Interviewer: The target is a DUF3783 domain-containing protein from Lachnospiraceae.

Target sequence: MIKTNGEQVLLYGMKDLEKERRLKGILIRMGVRIKNVSFTQCGEKVGYLAGIKGFEPNVSMEEKEPVQEEMMILKGFSNMRLDLLLKEMKKNNARVDLKAIITENNQHWNLWELSEELRKEHEAMKQS

Starting binder: EVEISKEEYEDLKEQVILILIFAEEDPGNIILQGVKADFERMKEEYKEKGIPEEELMRDFILDFYREILEANQ

Predicted starting complex, target first:
Amino acid sequence: MIKTNGEQVLLYGMKDLEKERRLKGILIRMGVRIKNVSFTQCGEKVGYLAGIKGFEPNVSMEEKEPVQEEMMILKGFSNMRLDLLLKEMKKNNARVDLKAIITENNQHWNLWELSEELRKEHEAMKQS
Amino acid sequence: EVEISKEEYEDLKEQVILILIFAEEDPGNIILQGVKADFERMKEEYKEKGIPEEELMRDFILDFYREILEANQ
Repeated sequence: MIKTNGEQVLLYGMKDLEKERRLKGILIRMGVRIKNVSFTQCGEKVGYLAGIKGFEPNVSMEEKEPVQEEMMILKGFSNMRLDLLLKEMKKNNARVDLKAIITENNQHWNLWELSEELRKEHEAMKQS
Repeated sequence: EVEISKEEYEDLKEQVILILIFAEEDPGNIILQGVKADFERMKEEYKEKGIPEEELMRDFILDFYREILEANQ
């Protein structure tokens, strides 16, 4: 029987299949649940995608272009486990620039809103 | 009586398959070896009962889903 400890990663828009394979290998070996998110789900709230209770699917039809960047959204990680994951990703050349930890605030955002914030954070980090 | 979407089932199937593959590659990983042992135990039970292998995988995936639902309570 497969036991889970609540650690989950949502993967969106992975472009390099070999990198995706390496990243999933890291996650599997760590016992982390993987959930693949489709480009058609950009209008869904992060909390819904992550299976957090109280979120409903968004049935809105929008003509917005899907988010073009790959993203990782992390749920349930301790600081120690997050550090281990990031080190393993660097070691295995599995870099993903846009990464988020789910918070009380961003769980209410859809992927367009989340990606915009992550993009700003990523650009700020490049300048420090 | 647990309902699962096709998309969620396919995600879990992918993860179970990867777990079993990596368990063969990494015999020292306690997490993966535990899952492999459970799968093999169920496989032997199903073989003795004459239950087809495709039902084994389906049932194992559904057990995984039930654990996820219980963990989210």

Designer: Every structure and outcome here comes from computer prediction, with nothing measured in a lab.

Interviewer: Briefly, for the first round: D11E and predicted binding?

Designer: Impairs it. Asp11, on the binder's first helix, hydrogen-bonds to the target's Asn36 and rests against it. Glutamate keeps the charge but is longer, and the variant has no reliable pose, so reach probably matters here. The starting design remains the current lead.

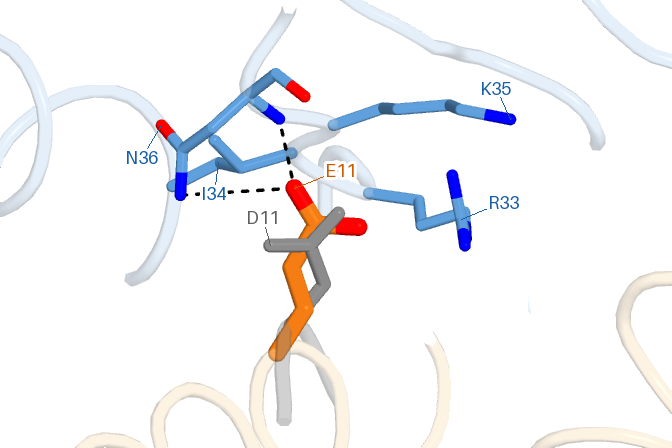
D11E near the target's Lys35 and Asn36, with the old side chain gray, the new one orange and target residues blue. These views use one predicted model apiece and draw its polar contacts as dashes; the text counts only contacts that most of the models share.

Interviewer: Would F22E tighten or loosen the modelled grip on the target?

Designer: Loosen it sharply, so it is dropped. The binder's Phe22 lies against Gly25, Ile28 and Arg29 on a target helix. With glutamate, the placement becomes uncertain. A charged side chain is presumably a poor replacement for a ring covering that largely nonpolar patch.

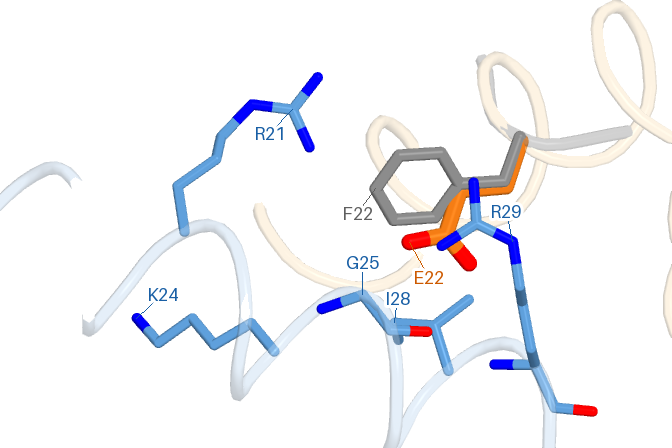
F22E laid onto the earlier design's pose, near the target's Gly25, Ile28 and Arg29.

Interviewer: Is the target expected to be bound less tightly after E14S?

Designer: Yes, far less tightly, and Glu14 stays. This first-helix residue forms a salt bridge with the target's Lys24 and a hydrogen bond with Asn36. No trustworthy pose emerges with serine, which is uncharged and likely too short to span those partners.

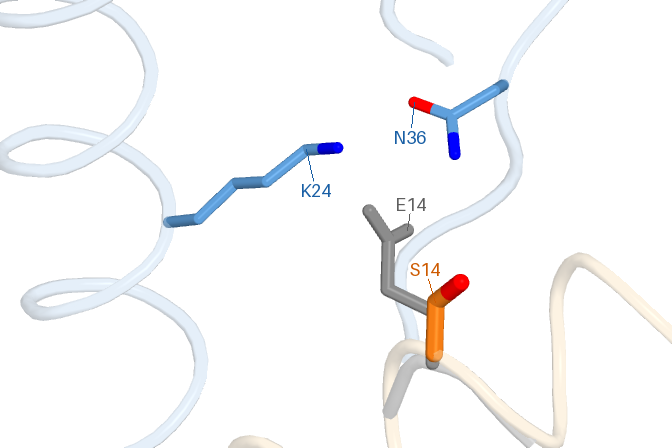
E14S with the target's Lys24 and Asn36.

Interviewer: Is predicted binding lower or higher after E14Y+F64L?

Designer: Lower, so neither is kept. Tyrosine removes the charge that paired with the target's Lys24, while leucine replaces a third-helix ring touching the target's Ile2. The model cannot place this variant confidently, and either substitution could be responsible.

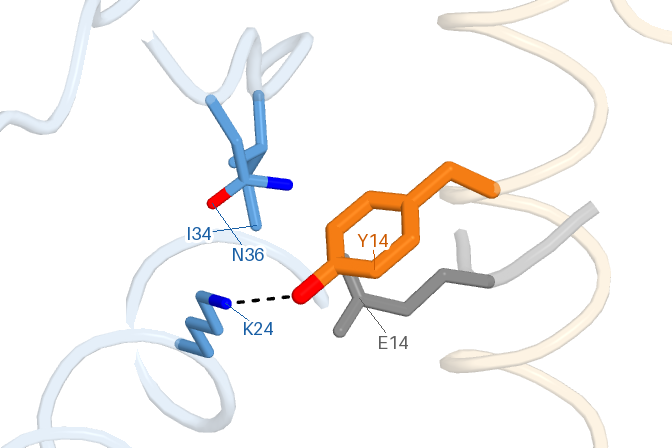
E14Y with the target's Lys24, Ile34 and Asn36.

Interviewer: What does D38V do to computed binding?

Designer: Impairs it, so the current lead stands. Asp38, on the binder's second helix, touches the target's Met1 and hydrogen-bonds to its backbone. Valine's side chain cannot make that bond, which may explain why no dependable pose appears.

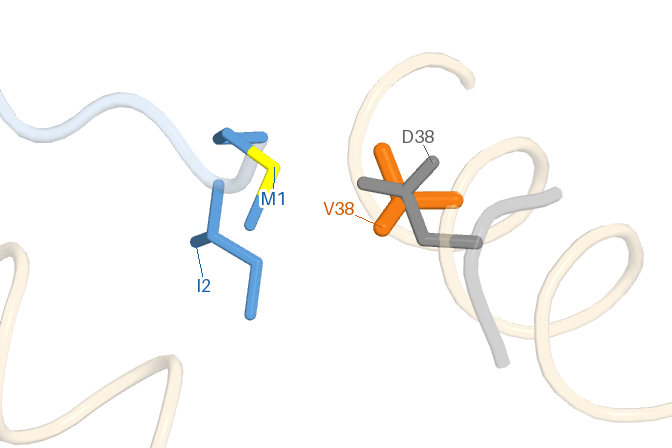
D38V beside the target's Met1 and Ile2.

Interviewer: Would Q15E tighten or loosen the predicted hold?

Designer: Neither, likely, and it isn't adopted. Gln15, on the first helix, touches the target's Ile28 and Arg33 and hydrogen-bonds to the backbone of Val32 and Ile34. Glutamate preserves all but the Val32 bond. Elsewhere, the binder's Glu8 loses its salt bridge to Arg33 and its Val35 leaves the target's Ile2, at no evident net cost.

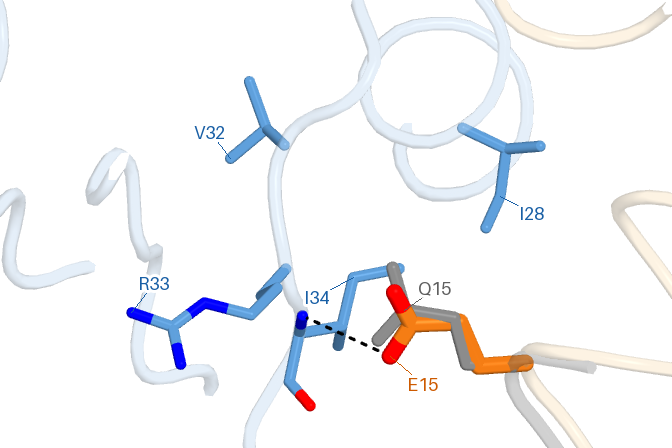
Q15E among the target's Ile28, Val32, Arg33 and Ile34.

Interviewer: Will the target be held less tightly in the model after Q15N?

Designer: No, more tightly, and this becomes the current lead. Asparagine retains the backbone bond to the target's Ile34 and now nestles against that residue, giving up the Val32 bond. The binder's Asp11 also gains contact with the target's Lys35. The shorter amide may let the helix sit better against this strand.

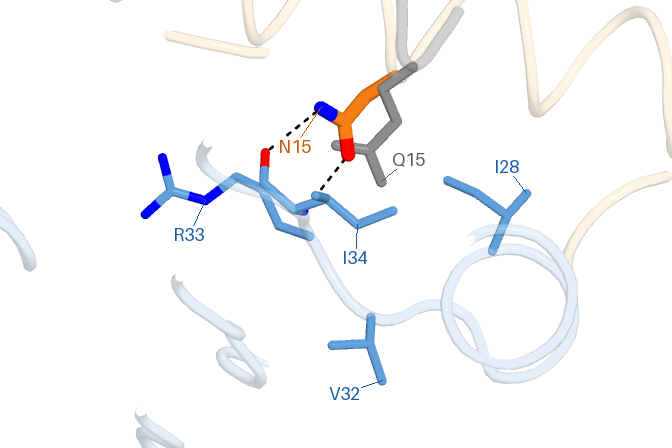
Q15N with the target's Ile28, Val32, Arg33 and Ile34.

Interviewer: Is expected binding lower or higher after F22Y?

Designer: Neither; essentially the same, so Phe22 stays. Tyrosine covers the target's Gly25, Ile28 and Arg29 just as phenylalanine does. The ring seems to do the work, with the hydroxyl merely tolerated.

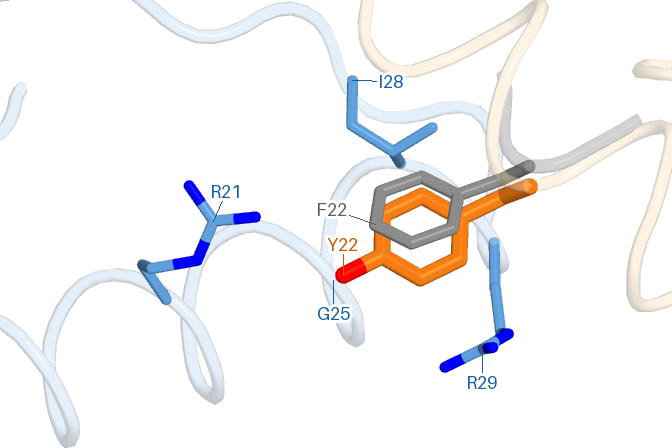
F22Y against the target's Gly25, Ile28 and Arg29.

Interviewer: Briefly: N72E and modelled binding?

Designer: Improves it, and Glu72 joins the current lead. Asn72, at the end of the binder's third helix, has no consistent partner, and glutamate only grazes the target's Arg33. The binder's Phe60 and Phe64 even lose contact with the target's Ile2 and Thr4, respectively. These contacts don't explain the gain, though attraction to nearby positive charge might.

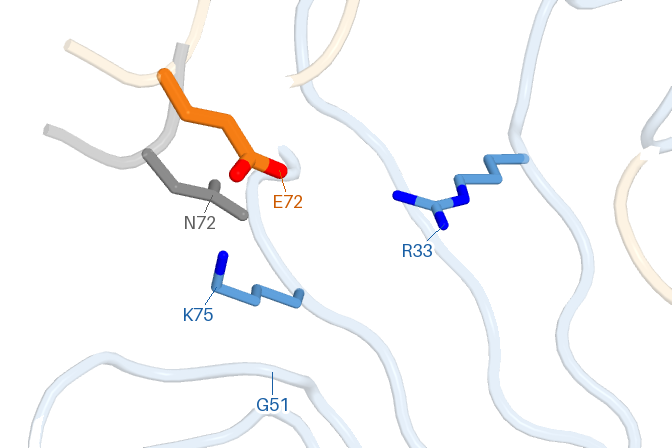
N72E near the target's Arg33, Gly51 and Lys75.

Interviewer: Would L12K strengthen or weaken the predicted grip?

Designer: Weaken it greatly, so it is discarded. Leu12, on the first helix, only brushes the target's Arg33, yet lysine leaves the pose unresolved. It may be repelled by that arginine, or leucine may be needed to support the binder's own fold.

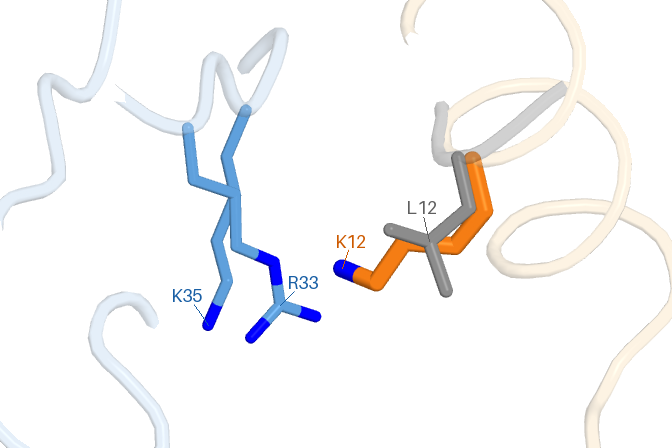
L12K overlaid on the earlier design's pose, beside the target's Arg33 and Lys35.

Interviewer: Is the target predicted to be bound less tightly after E67A?

Designer: No, about as tightly, and the current lead is unchanged. Glu67, on the third helix, touches the target's Met1 and hydrogen-bonds to the Ile2 backbone; alanine simply leans on Ile2. The binder's Asp38 picks up a bond to that backbone, while its Phe60 and Ile68 meet Ile2 and Thr4, respectively. Those gains may offset the loss.

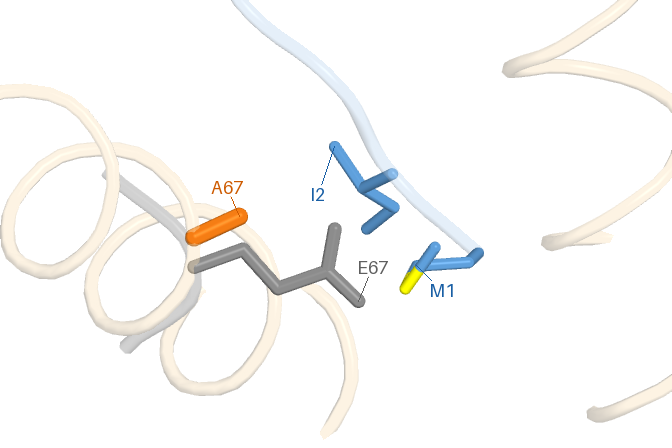
E67A next to the target's Met1 and Ile2.

Interviewer: Is computed binding lower or higher after F64Y?

Designer: Much the same, so it isn't retained. The binder's Phe64 has no stable target contact at this point. Tyrosine reaches the target's Ile2, and the binder's Glu72 gains a salt bridge with Arg33. Extra contacts evidently need not mean a better prediction.

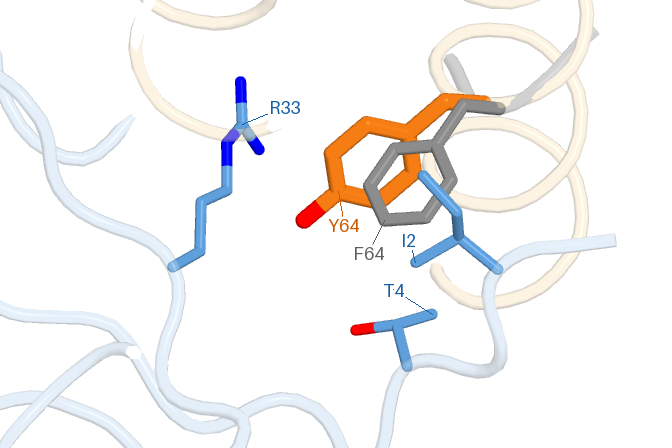
F64Y near the target's Ile2, Thr4 and Arg33.

Interviewer: How does E8Y affect predicted binding?

Designer: It impairs it, and Glu8 stays. This first-helix residue trades its salt bridge with the target's Arg33 for ring contact with Lys35. An acid probably suits that basic strand better, although Q15E lost the same bridge without a clear penalty.

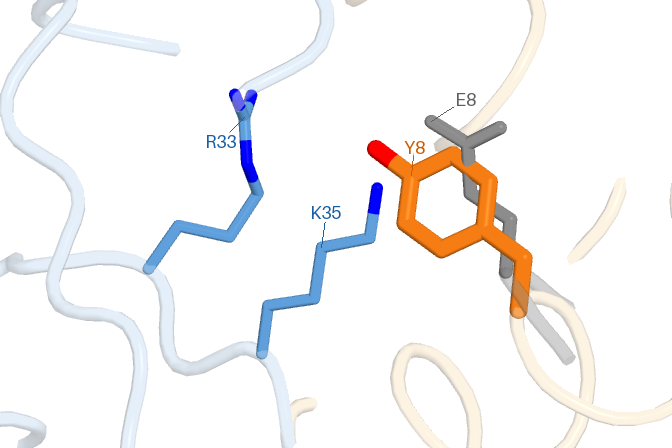
E8Y with the target's Arg33 and Lys35.

Interviewer: Would N15Q+L32F tighten or loosen the expected hold?

Designer: Loosen it severely, so both are rejected. The binder's Asn15 sits against the target's Ile28 and Ile34, bonded to the latter's backbone, and Leu32, on the second helix, meets Ile28 and Arg29. The variant has no convincing pose. Glutamine reverses an earlier gain and phenylalanine may crowd the patch, but their shares can't be separated.

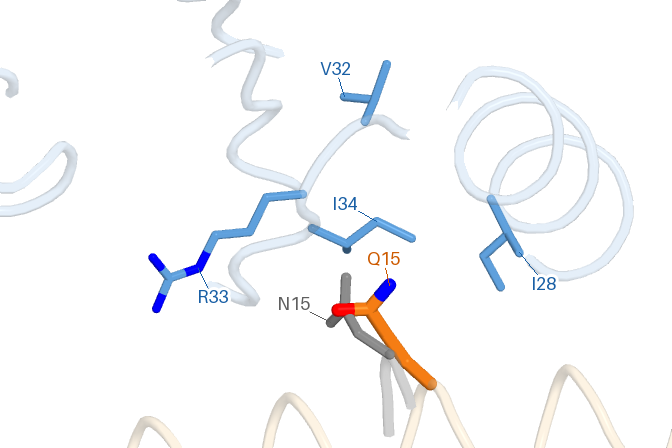
N15Q among the target's Ile28, Val32, Arg33 and Ile34.

Interviewer: Does the model bind the target less tightly after F22Y+I31Y?

Designer: No, more tightly, and both enter the current lead. Tyr22 keeps the contacts of Phe22. On the binder's second helix, Ile31 only skims the target's Met30 and Gly31, whereas Tyr31 lies against Gly31 and reaches Thr4. The binder's Glu72 also gains contact with Gly6 and a salt bridge to Arg33. Since F22Y alone was neutral in an earlier design, Tyr31 is the likelier contributor, though it is never tried alone.

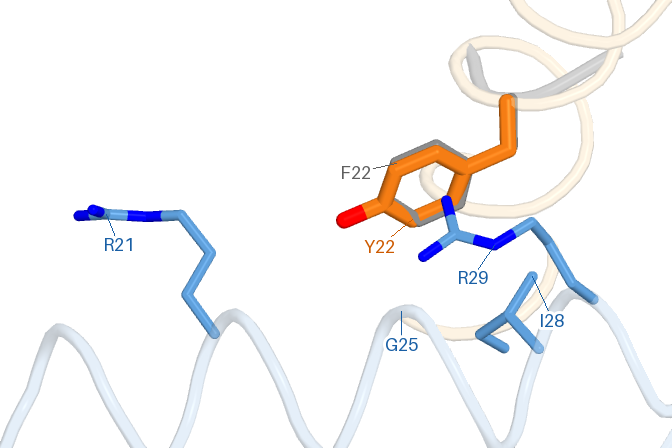
F22Y beside the target's Arg21, Gly25, Ile28 and Arg29.

Interviewer: Is predicted binding lower or higher after E8D+L18V?

Designer: Lower, so neither carries forward. The binder's Asp8 maintains the salt bridge to the target's Arg33. Leu18, on the first helix, touches the target's Lys24 and Ile28, but valine reaches only Ile28. That loss is a plausible cause, as is valine's weaker preference for helices, though E8D may contribute too.

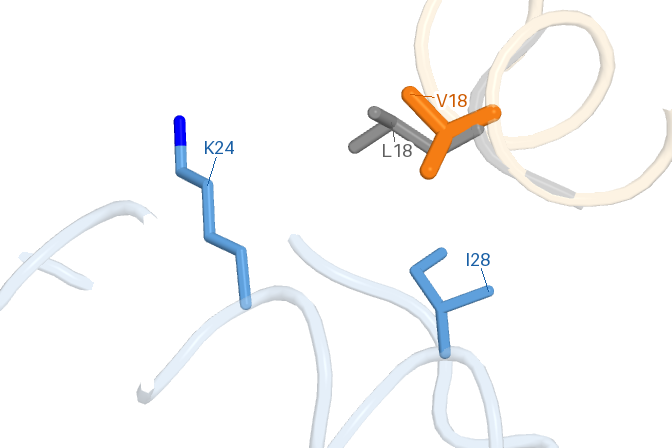
L18V with the target's Lys24 and Ile28.

Interviewer: Briefly: E70K+E72N and computed binding?

Designer: Impairs it, and the current lead stands. On the third helix, Glu70 pairs with the target's Lys3, while lysine finds no lasting partner. Asn72 swaps the Gly6 contact and Arg33 salt bridge for a hydrogen bond to the target's Lys75. Losing negative charge beside basic residues probably hurts, consistent with the earlier N72E gain, but neither substitution is isolated here.

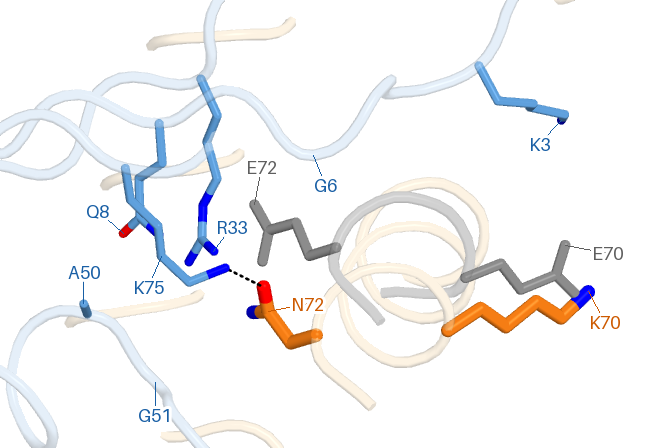
E70K+E72N near the target's Lys3, Gly6, Arg33 and Lys75.

Interviewer: Which design comes out best overall?

Designer: The one carrying Q15N+F22Y+I31Y+N72E. Its interface is confidently modelled, and it is predicted to bind far better than the start.

Final binder: EVEISKEEYEDLKENVILILIYAEEDPGNIYLQGVKADFERMKEEYKEKGIPEEELMRDFILDFYREILEAEQ

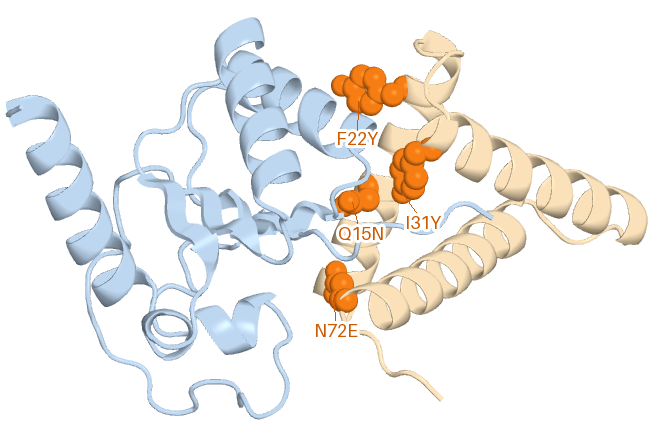
The final complex, with the target pale blue, the binder pale orange and side chains that differ from the start as orange spheres.

Interviewer: What does this target want from a binder?

Designer: The predictions favor nonpolar cover around the target's Ile28: an aromatic ring at binder position 22, with Leu18, Ile19 and Leu32 alongside. They prefer a short amide at 15, bonded to the target's Ile34 backbone, and probably tyrosine at 31, over the target's Gly31 and Thr4.

Around that core they favor acids: the binder's Glu14 for the target's Lys24, Asp11 for Asn36, Glu8 and Glu72 for Arg33, Asp38 near Met1, and probably Glu70 for Lys3. Binder position 64 tolerates tyrosine and 67 tolerates alanine. The predictions argue against an acid at 22, lysine at 12, a longer acid at 11, or removing the charge at 8, 14 or 38.